A nanobody on a helix and strand surface: one seminar walk-through

Our target is a dinitrogenase iron-molybdenum cofactor biosynthesis domain-containing protein from Bacillota, and the sequence shown may be one domain of it. The family takes its name from the assembly of the metal cofactor of nitrogenase.

Target sequence: MKIALSIDSNTTSGVISASFSRAPYFMIYDTETKKTDFIDNTKNADQPGAGPRVIAMLKETKIDTAIAESCGENVVMTLNNEGVVFFHAMKISAMEALALFMNNQLHLLSDIHKGHQTPGTYKV

The site combines two surfaces. One is a helix offering Met95, Leu98, Ala99 and Leu100, a mostly greasy strip, with Glu96 and Asn103 as polar neighbors. The other is a set of strands carrying Tyr29, Lys34, Lys35 and Thr36. Loops around Thr12 and Ile92 lie at the margins.

The binder is a nanobody, numbered sequentially along its chain.

Starting nanobody: QVQLVETGGGLVQAGGSLRLSCATSGFIFSIFPMGWYRQAPGKERELVASITVGGSTNYADSVKGRFTISRDNAKNTISLEMNSLKPDDTAVYYCNIIPLFEDFEDNWGQGTQVTVSS

Predicted structure:
Amino acid sequence: MKIALSIDSNTTSGVISASFSRAPYFMIYDTETKKTDFIDNTKNADQPGAGPRVIAMLKETKIDTAIAESCGENVVMTLNNEGVVFFHAMKISAMEALALFMNNQLHLLSDIHKGHQTPGTYKV
Amino acid sequence: QVQLVETGGGLVQAGGSLRLSCATSGFIFSIFPMGWYRQAPGKERELVASITVGGSTNYADSVKGRFTISRDNAKNTISLEMNSLKPDDTAVYYCNIIPLFEDFEDNWGQGTQVTVSS
Repeated sequence: MKIALSIDSNTTSGVISASFSRAPYFMIYDTETKKTDFIDNTKNADQPGAGPRVIAMLKETKIDTAIAESCGENVVMTLNNEGVVFFHAMKISAMEALALFMNNQLHLLSDIHKGHQTPGTYKV
Repeated sequence: QVQLVETGGGLVQAGGSLRLSCATSGFIFSIFPMGWYRQAPGKERELVASITVGGSTNYADSVKGRFTISRDNAKNTISLEMNSLKPDDTAVYYCNIIPLFEDFEDNWGQGTQVTVSS
């Protein structure tokens, strides 16, 4: 399984970014190898059309899962059609967001958008 | 900043007991598996006990039956109860997160010295 996290800095201590498409970096974590890779999105994040460019970039990574604080509906829908599932994390470190995900403690991003879950809470 | 502070070490005679404590801060403690490690002079650091988020424990063969790891999520602490201590248990003891990543950049505390005299 490959997991993409949108983060504000280029480390495992990087905080989950407020915006998925305009995040300066992505961390790609492979659950089978337990290795991390980082993608520099800084040149892309400041330009118009960030969403379509992030979609194209992440398709090449073959991710199964994304963890974000927020993401535009069109980006979510497009990546959902490619088999990517979105989970919600508050502005915590990538390490903490991954730990919560691996513990099955993150809500689906769609459940937050539909109001089925209160933002800022995690499953017990 | 992940911070880890080990206490409770000291000098003890063989067959004695010690209880180590690890105070943590700078991360969400309750969501990580935790471990106690030790490093003897001239040896590599080794994991001696671990505890999962759900409370399941695992021990190195050399300490099994003598050491007990526990965690307190309300206080953000882990402990290591060490009984029937042997001179071979002499080492600096450290606590840390059990890493999710192969390339995890470690944050280590100062450790606490345990010395077991014969």

In the starting model, CDR1 of the binder lies on the target's helix through Ile28, Ile31 and Phe32. CDR3 reaches both surfaces: Ile97, Leu100, Phe101 and Phe104 supply greasy contacts, while Glu102 and Asp103 meet Lys34 and Thr36.

Structures and outcomes alike are model predictions, and no experiment has tested them. Each variant is compared with the reference, the best design so far. Its swaps are carried forward only if it ranks higher; otherwise the reference stays as it is.

1. The first variant is F27N + F32Y, both in CDR1. In the reference, the binder's Phe27 only grazes the target's Glu96, while Phe32 packs against Met95, Glu96 and Ala99. The variant ranks far lower, and the reference stands. The model no longer finds a dependable placement for the binder, so there are no new contacts to read. Both swaps add polarity, which probably suits the greasy helix strip poorly, but the pair can't be separated.

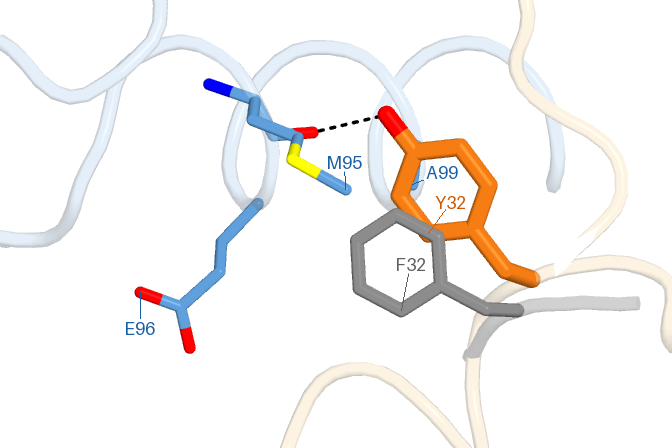
Close-up of F32Y near the target's Met95, Glu96 and Ala99, with the old side chain gray, the new one orange and the target's residues blue. Here and below, any dashes link polar atoms that lie close in one sampled model; only those that persist from model to model count as bonds in the text.

2. Next comes I31W + F32Y. The binder's Ile31 packs on the target's Glu96, Ala99 and Leu100, and its backbone hydrogen-bonds to Asn103. Phe32 is the same helix-packing residue as before. This pair is computed to be strongly unfavorable, and neither swap is kept. Again the model offers no trustworthy docking. Tryptophan is much larger than isoleucine, so crowding is a plausible contributor.

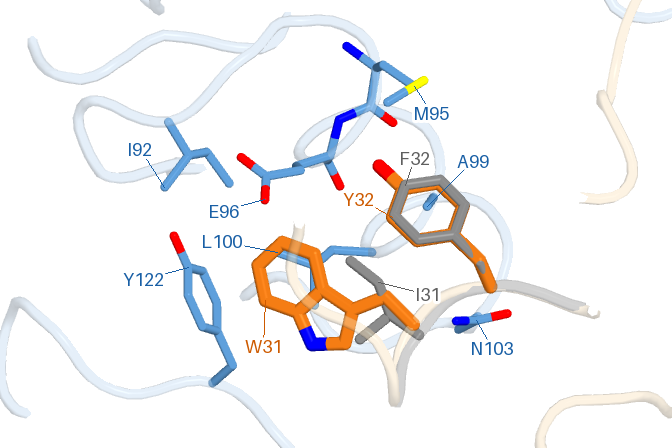
Close-up of I31W + F32Y, laid onto the earlier design's pose, near the target's Met95, Glu96, Ala99, Leu100 and Asn103.

3. Now I31M + F101T, which joins CDR1 to CDR3. Ile31 has the helix contacts just described. The binder's Phe101 is the broadest contact of all, packing on the target's Thr12, Met27, Tyr29, Thr36, Met95 and Leu98. The variant is predicted to weaken binding greatly, so the reference is unchanged. No reliable arrangement emerges, and the contacts don't show which swap is responsible.

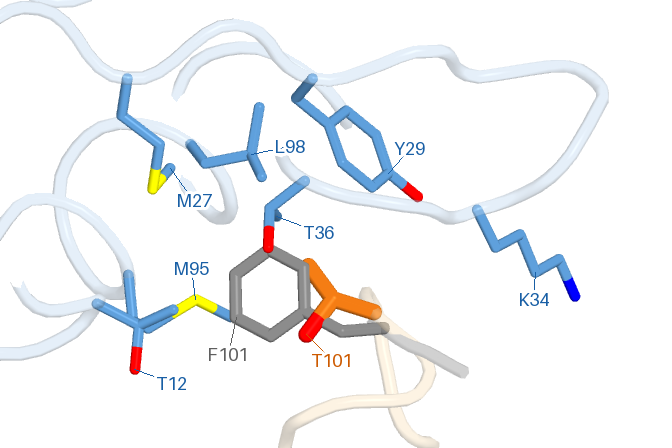
Close-up of F101T near the target's Thr12, Met27, Tyr29, Lys34, Thr36, Met95 and Leu98.

4. The fourth variant, F101H + D103I, stays within CDR3. Phe101 has its wide greasy footprint, and the binder's Asp103 hydrogen-bonds to the target's Thr36. The variant ranks about level with the reference, so the swaps are not carried forward. The pose shifts: His101 has no lasting contact, while Ile103 packs on Tyr29, Leu98 and Met102. In CDR1, Phe27 now packs on Glu96, and Ile31 reaches Tyr122 and Gln105 but leaves Glu96 and Ala99; Ile28 also leaves Glu96. New greasy contacts from Ile103 may offset what is lost.

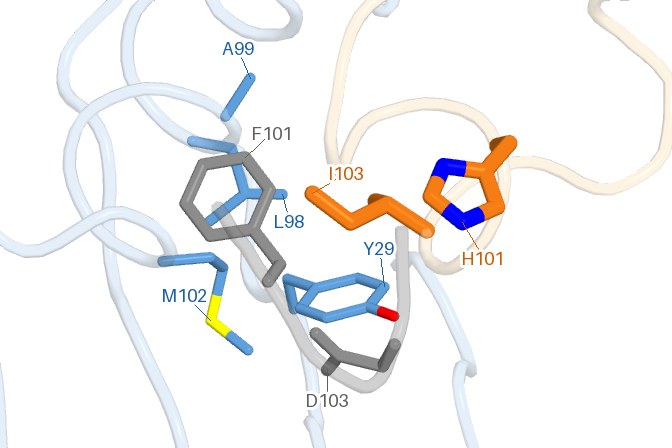
Close-up of F101H + D103I, with the old binder laid onto the new pose, near the target's Tyr29, Leu98, Ala99 and Met102.

5. The same two positions as in the third variant return, now as I31Y + F101I. Ile31 sits on the target's helix, and Phe101 bridges helix and strands. The outcome is a large drop in rank, and the reference remains. The model can't place this binder with confidence. Tyrosine is bulkier than isoleucine, so position 31 may again be crowded, though the swap at 101 could matter as much.

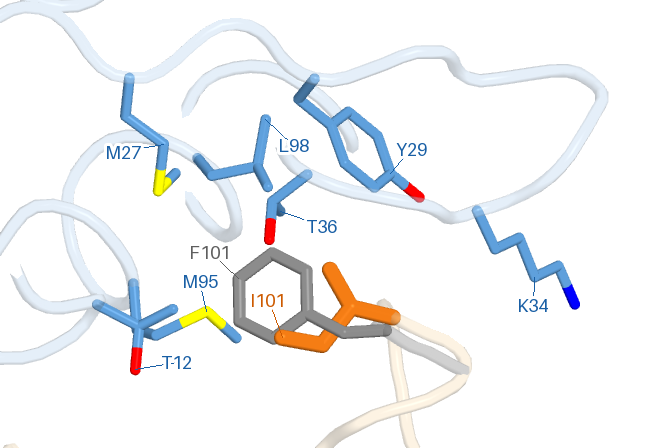
Close-up of F101I near the target's Thr12, Met27, Tyr29, Lys34, Thr36, Met95 and Leu98.

6. Here the variant is I28V + E102I. The binder's Ile28 packs on the target's Glu96 and also makes a backbone hydrogen bond to it. Glu102, in CDR3, packs on Lys34 and pairs with it backbone to backbone. The variant is computed to be highly unfavorable and is set aside. No firm pose is left to interpret. I28V is a mild trim, whereas E102I replaces a charge with a greasy side chain beside a lysine, a likelier source of trouble but not a proven one.

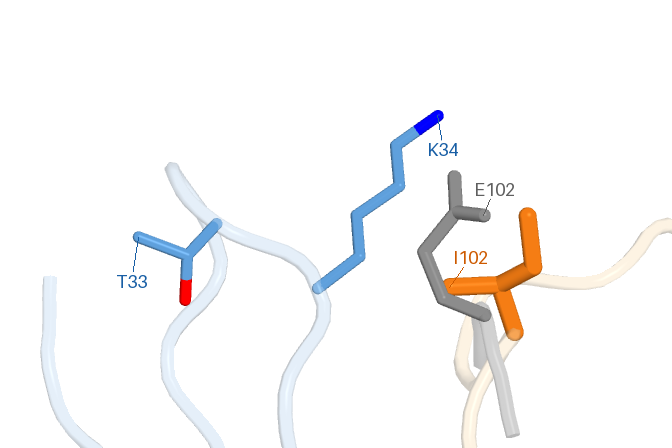
Close-up of E102I near the target's Thr33 and Lys34.

7. Both positions are revisited as I28S + E102R. The old contacts are those just given: Ile28 with Glu96, and Glu102 with Lys34. Predicted binding weakens severely, and the reference holds. The docking is again unreliable. Arginine puts a positive charge near the positive Lys34, so repulsion is a reasonable inference, with the loss of isoleucine's greasy surface at 28 as a possible second factor.

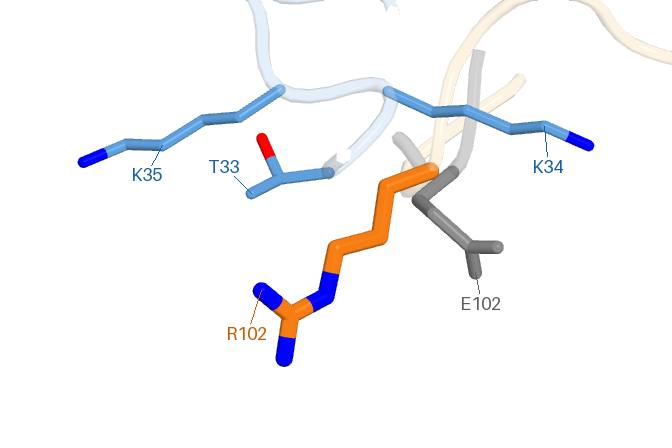
Close-up of E102R near the target's Thr33, Lys34 and Lys35.

8. A third pairing at these sites is I28R + E102G. Arginine at 28 would face the target's negative Glu96, while glycine at 102 removes the side chain that packs on Lys34. The variant ranks far below the reference and is dropped. The model settles on no convincing complex. Opposite charges at 28 and Glu96 look compatible on paper, so the contacts don't explain this result.

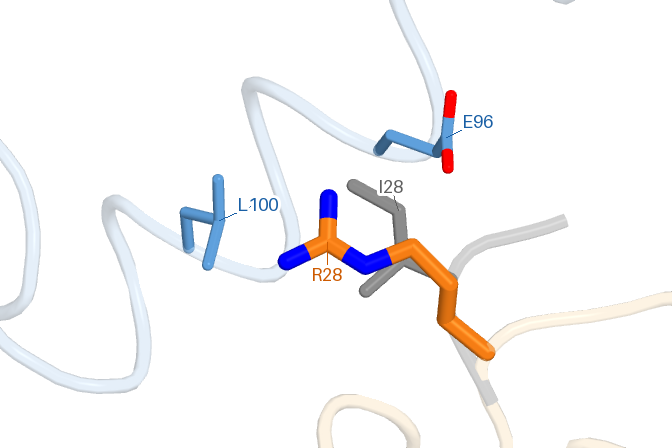
Close-up of I28R near the target's Glu96 and Leu100.

9. The next variant is F32R + F101M. Phe32 packs on the target's Met95, Glu96 and Ala99; Phe101 covers the wider patch from Thr12 to Leu98. It is predicted to weaken binding by a large margin, and nothing is carried forward. No dependable contacts remain. Placing arginine's charge against Met95 and Ala99 is probably costly, though methionine at 101 changes at the same time.

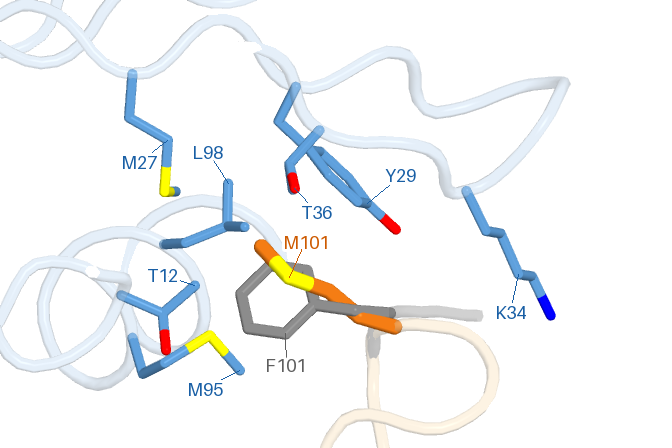
Close-up of F101M near the target's Thr12, Met27, Tyr29, Lys34, Thr36, Met95 and Leu98.

10. Back in CDR1, the variant is F27I + F32D. Phe27 only brushes the target's Glu96, and Phe32 is the helix-packing aromatic. The pair is computed to be very unfavorable, leaving the reference in place. The complex can't be modelled with confidence. Aspartate is small and negative, a likely mismatch both for the greasy strip and for Glu96, which is negative too.

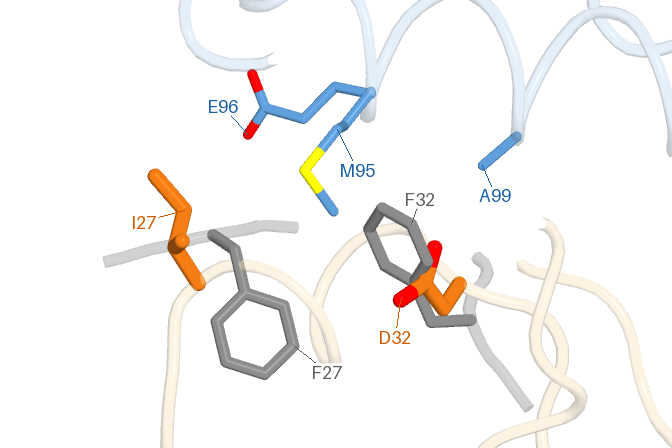
Close-up of F27I + F32D near the target's Met95, Glu96 and Ala99.

11. In CDR3, I97F + D103V is tried. The binder's Ile97 packs on the target's Met95, and Asp103 hydrogen-bonds to Thr36. The result is essentially a tie, and the reference is retained. Phe97 still packs on Met95, but Val103 has no steady partner, and the binder's Leu100 loses its packing on Leu98 and Ala99. These contacts show losses without a clear compensation, so they don't explain the level ranking.

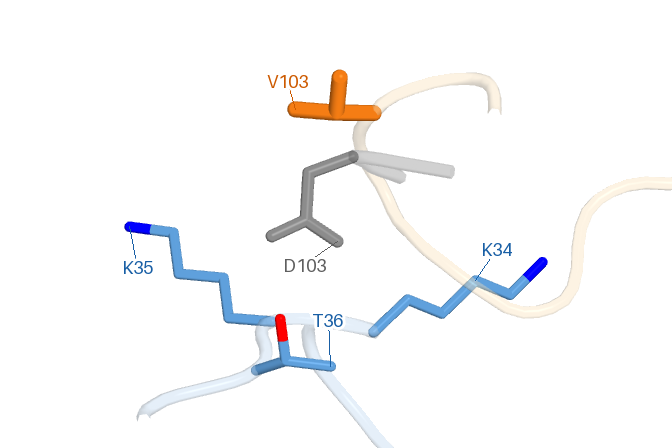
Close-up of D103V near the target's Lys34, Lys35 and Thr36.

12. The variant now is L100G + E102Q. The binder's Leu100 packs on the target's Leu98 and Ala99, and its backbone hydrogen-bonds to Tyr29. Glu102 packs and pairs with Lys34. The variant falls far down the ranking, and its swaps are discarded. The pose becomes untrustworthy. Glycine has no side chain to cover Leu98 and Ala99, which may be a large part of the problem, although E102Q also removes a charge.

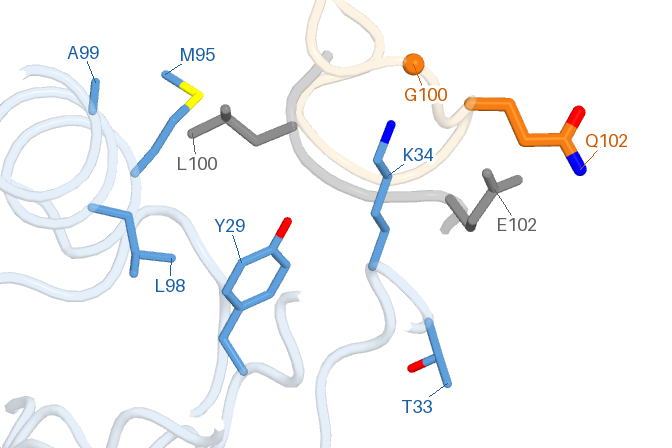
Close-up of L100G + E102Q, laid onto the earlier design's pose, near the target's Tyr29, Thr33, Lys34, Met95, Leu98 and Ala99.

13. F101T returns, this time with proline at 31: I31P + F101T. The old Ile31 packs on the target's Glu96, Ala99 and Leu100 and reaches Asn103 through its backbone; the old Phe101 has the broad footprint across helix and strands. This variant ranks higher and becomes the new reference, with both swaps kept. Pro31 packs on Ala99 and Leu100. Thr101 packs on Tyr29, Thr36 and Met95, and its side chain hydrogen-bonds to the backbone of Lys34. Ile28 gains Ile92 and Leu100, and Leu100 of the binder gains Met95. Beside Thr101, proline is thus predicted to do better than the methionine tried earlier, perhaps because it is compact and rigid.

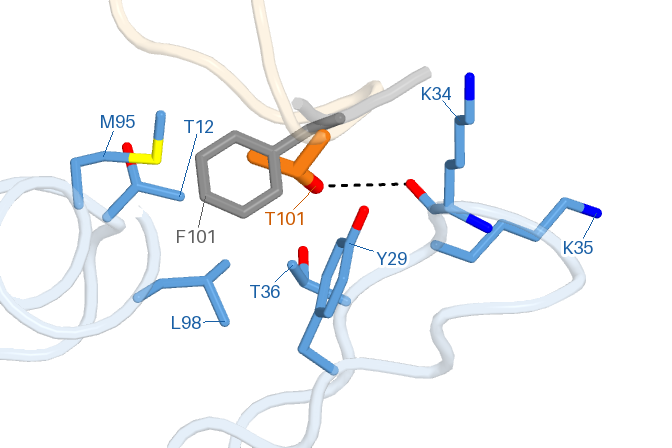
Close-up of F101T near the target's Thr12, Tyr29, Lys34, Lys35, Thr36, Met95 and Leu98.

14. From this new reference, the variant is F27V + F104V. Phe27 merely skims the target's Glu96, while the binder's Phe104, in CDR3, packs on Met95. The pair is predicted to weaken binding drastically, so Pro31 and Thr101 remain without it. No reliable placement is found. Valine is smaller than phenylalanine and offers Met95 less surface, which may contribute.

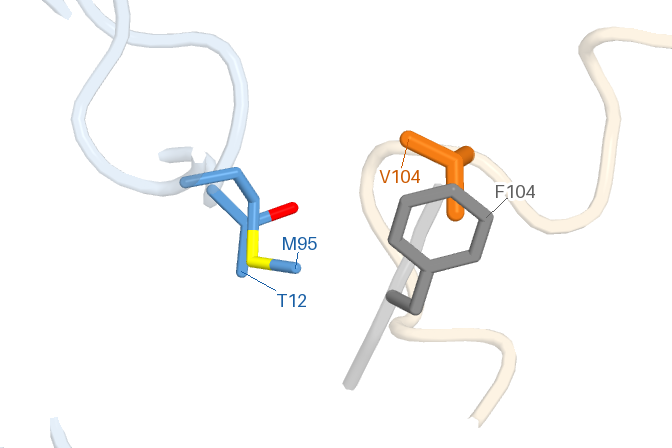
Close-up of F104V, laid onto the earlier design's pose, near the target's Thr12 and Met95.

15. Two shape changes come together in F32L + T101S. Phe32 packs on the target's Met95, Glu96 and Ala99. Thr101 packs on Tyr29, Thr36 and Met95 and hydrogen-bonds to the backbone of Lys34. The outcome is strongly unfavorable by computation, and the reference stays. The docking loses its certainty. Leucine is greasy but not aromatic, so the ring at 32 may matter; serine, lacking threonine's methyl group, may also cost some packing.

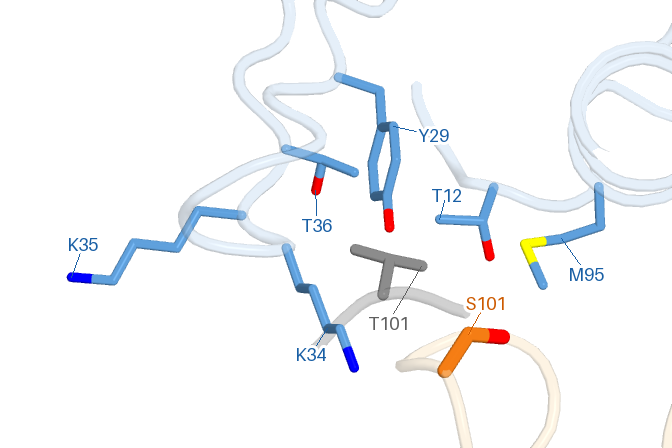
Close-up of T101S, laid onto the earlier design's pose, near the target's Thr12, Tyr29, Lys34, Lys35, Thr36 and Met95.

16. The variant S30T + E105Q looks gentle. The binder's Ser30 has no steady target contact, and Glu105 comes only lightly against the target's Thr12 and Ser13. It nevertheless ranks far lower, and the reference is untouched. The model gives no secure pose. Such slight starting contacts don't explain so large a drop.

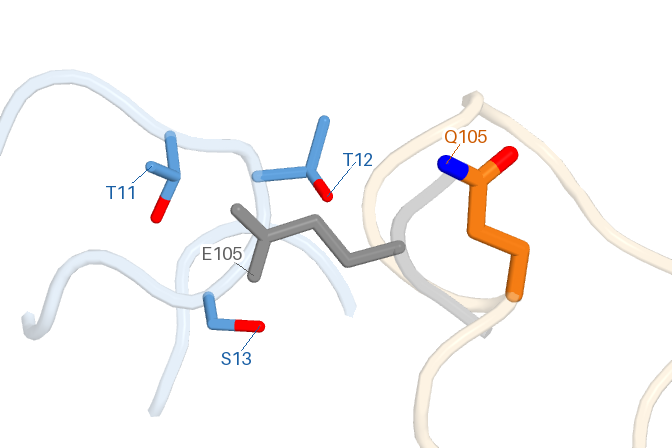
Close-up of E105Q, laid onto the earlier design's pose, near the target's Thr11, Thr12 and Ser13.

17. Next is L100M + T101H. Leu100 packs on the target's Met95, Leu98 and Ala99, with a backbone hydrogen bond to Tyr29; Thr101 holds the strand side near Lys34. Binding is predicted to weaken severely, and neither swap is adopted. No confident contacts survive. Histidine is larger than threonine and may not fit the same space, but methionine at 100 is an equally open suspect.

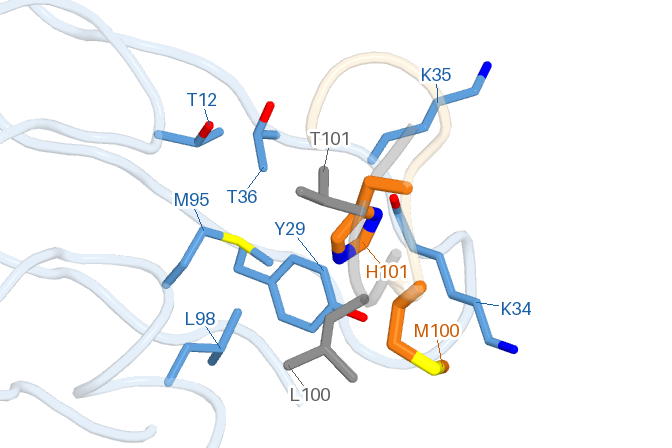
Close-up of L100M + T101H, laid onto the earlier design's pose, near the target's Tyr29, Lys34, Lys35, Thr36, Met95 and Leu98.

18. The variant P33D + E102A pairs a CDR1 residue with no steady target contact and a CDR3 residue, Glu102, whose backbone pairs with that of the target's Lys34. It is predicted to strengthen binding and becomes the reference, both swaps included. Asp33 still has no steady contact, and Ala102 only skirts Lys34. The contacts therefore don't account for the gain, nor do they say which swap brings it.

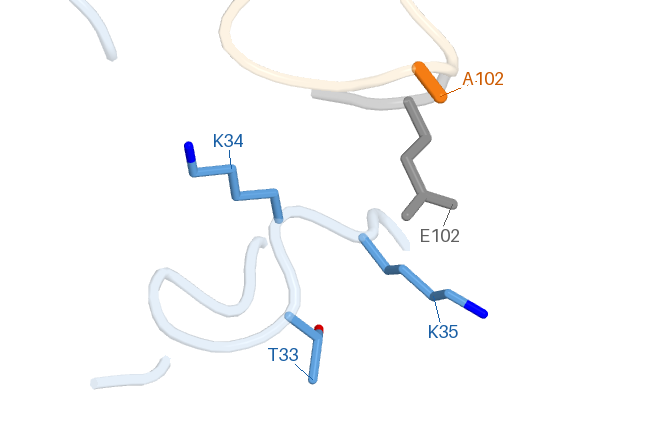
Close-up of E102A near the target's Thr33, Lys34 and Lys35.

That last reference is the overall best. It carries I31P + P33D + F101T + E102A and ranks far higher than the starting design, though its modelled interface earns only moderate confidence.

Final nanobody: QVQLVETGGGLVQAGGSLRLSCATSGFIFSPFDMGWYRQAPGKERELVASITVGGSTNYADSVKGRFTISRDNAKNTISLEMNSLKPDDTAVYYCNIIPLTADFEDNWGQGTQVTVSS

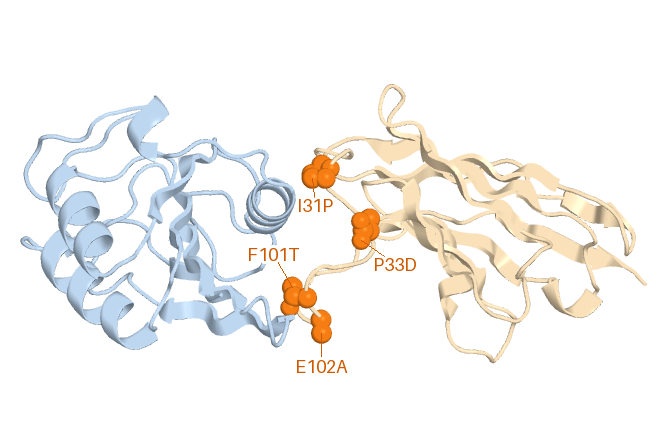
The whole final complex, with the target pale blue, the binder pale orange and the side chains that differ from the start shown as orange spheres.

So what does this target want from a binder? On the helix, the predictions favor greasy side chains. Phe32 covers Met95, Glu96 and Ala99, and variants with tyrosine, leucine, arginine or aspartate there all fall far behind, each alongside another swap. Ile28 and Leu100 are also worth keeping: their replacements do badly, but always in company. Phe104 packs on Met95, and its one replacement, valine, fails together with F27V.

Position 31 favors compact proline over Ala99 and Leu100. The comparison with methionine beside Thr101 is the cleanest here; tryptophan and tyrosine also rank poorly, but with partners.

On the strands, position 101 seems to want a small side chain that can both pack and hydrogen-bond. Threonine does so beside Pro31, yet fails beside Met31, so context matters. Asp103 hydrogen-bonds to Thr36 in the final model, although variants with isoleucine or valine there tie with their reference. At 102, a negative charge near Lys34 is not essential, since alanine belongs to a winning pair; arginine, isoleucine, glycine and glutamine all appear in losing ones.

The predictions therefore advise against placing charge on the Met95 and Ala99 strip, adding bulk at 31, or disturbing several contact residues at once. Even quiet positions such as 30 and 105 deserve caution, for reasons the contacts leave open.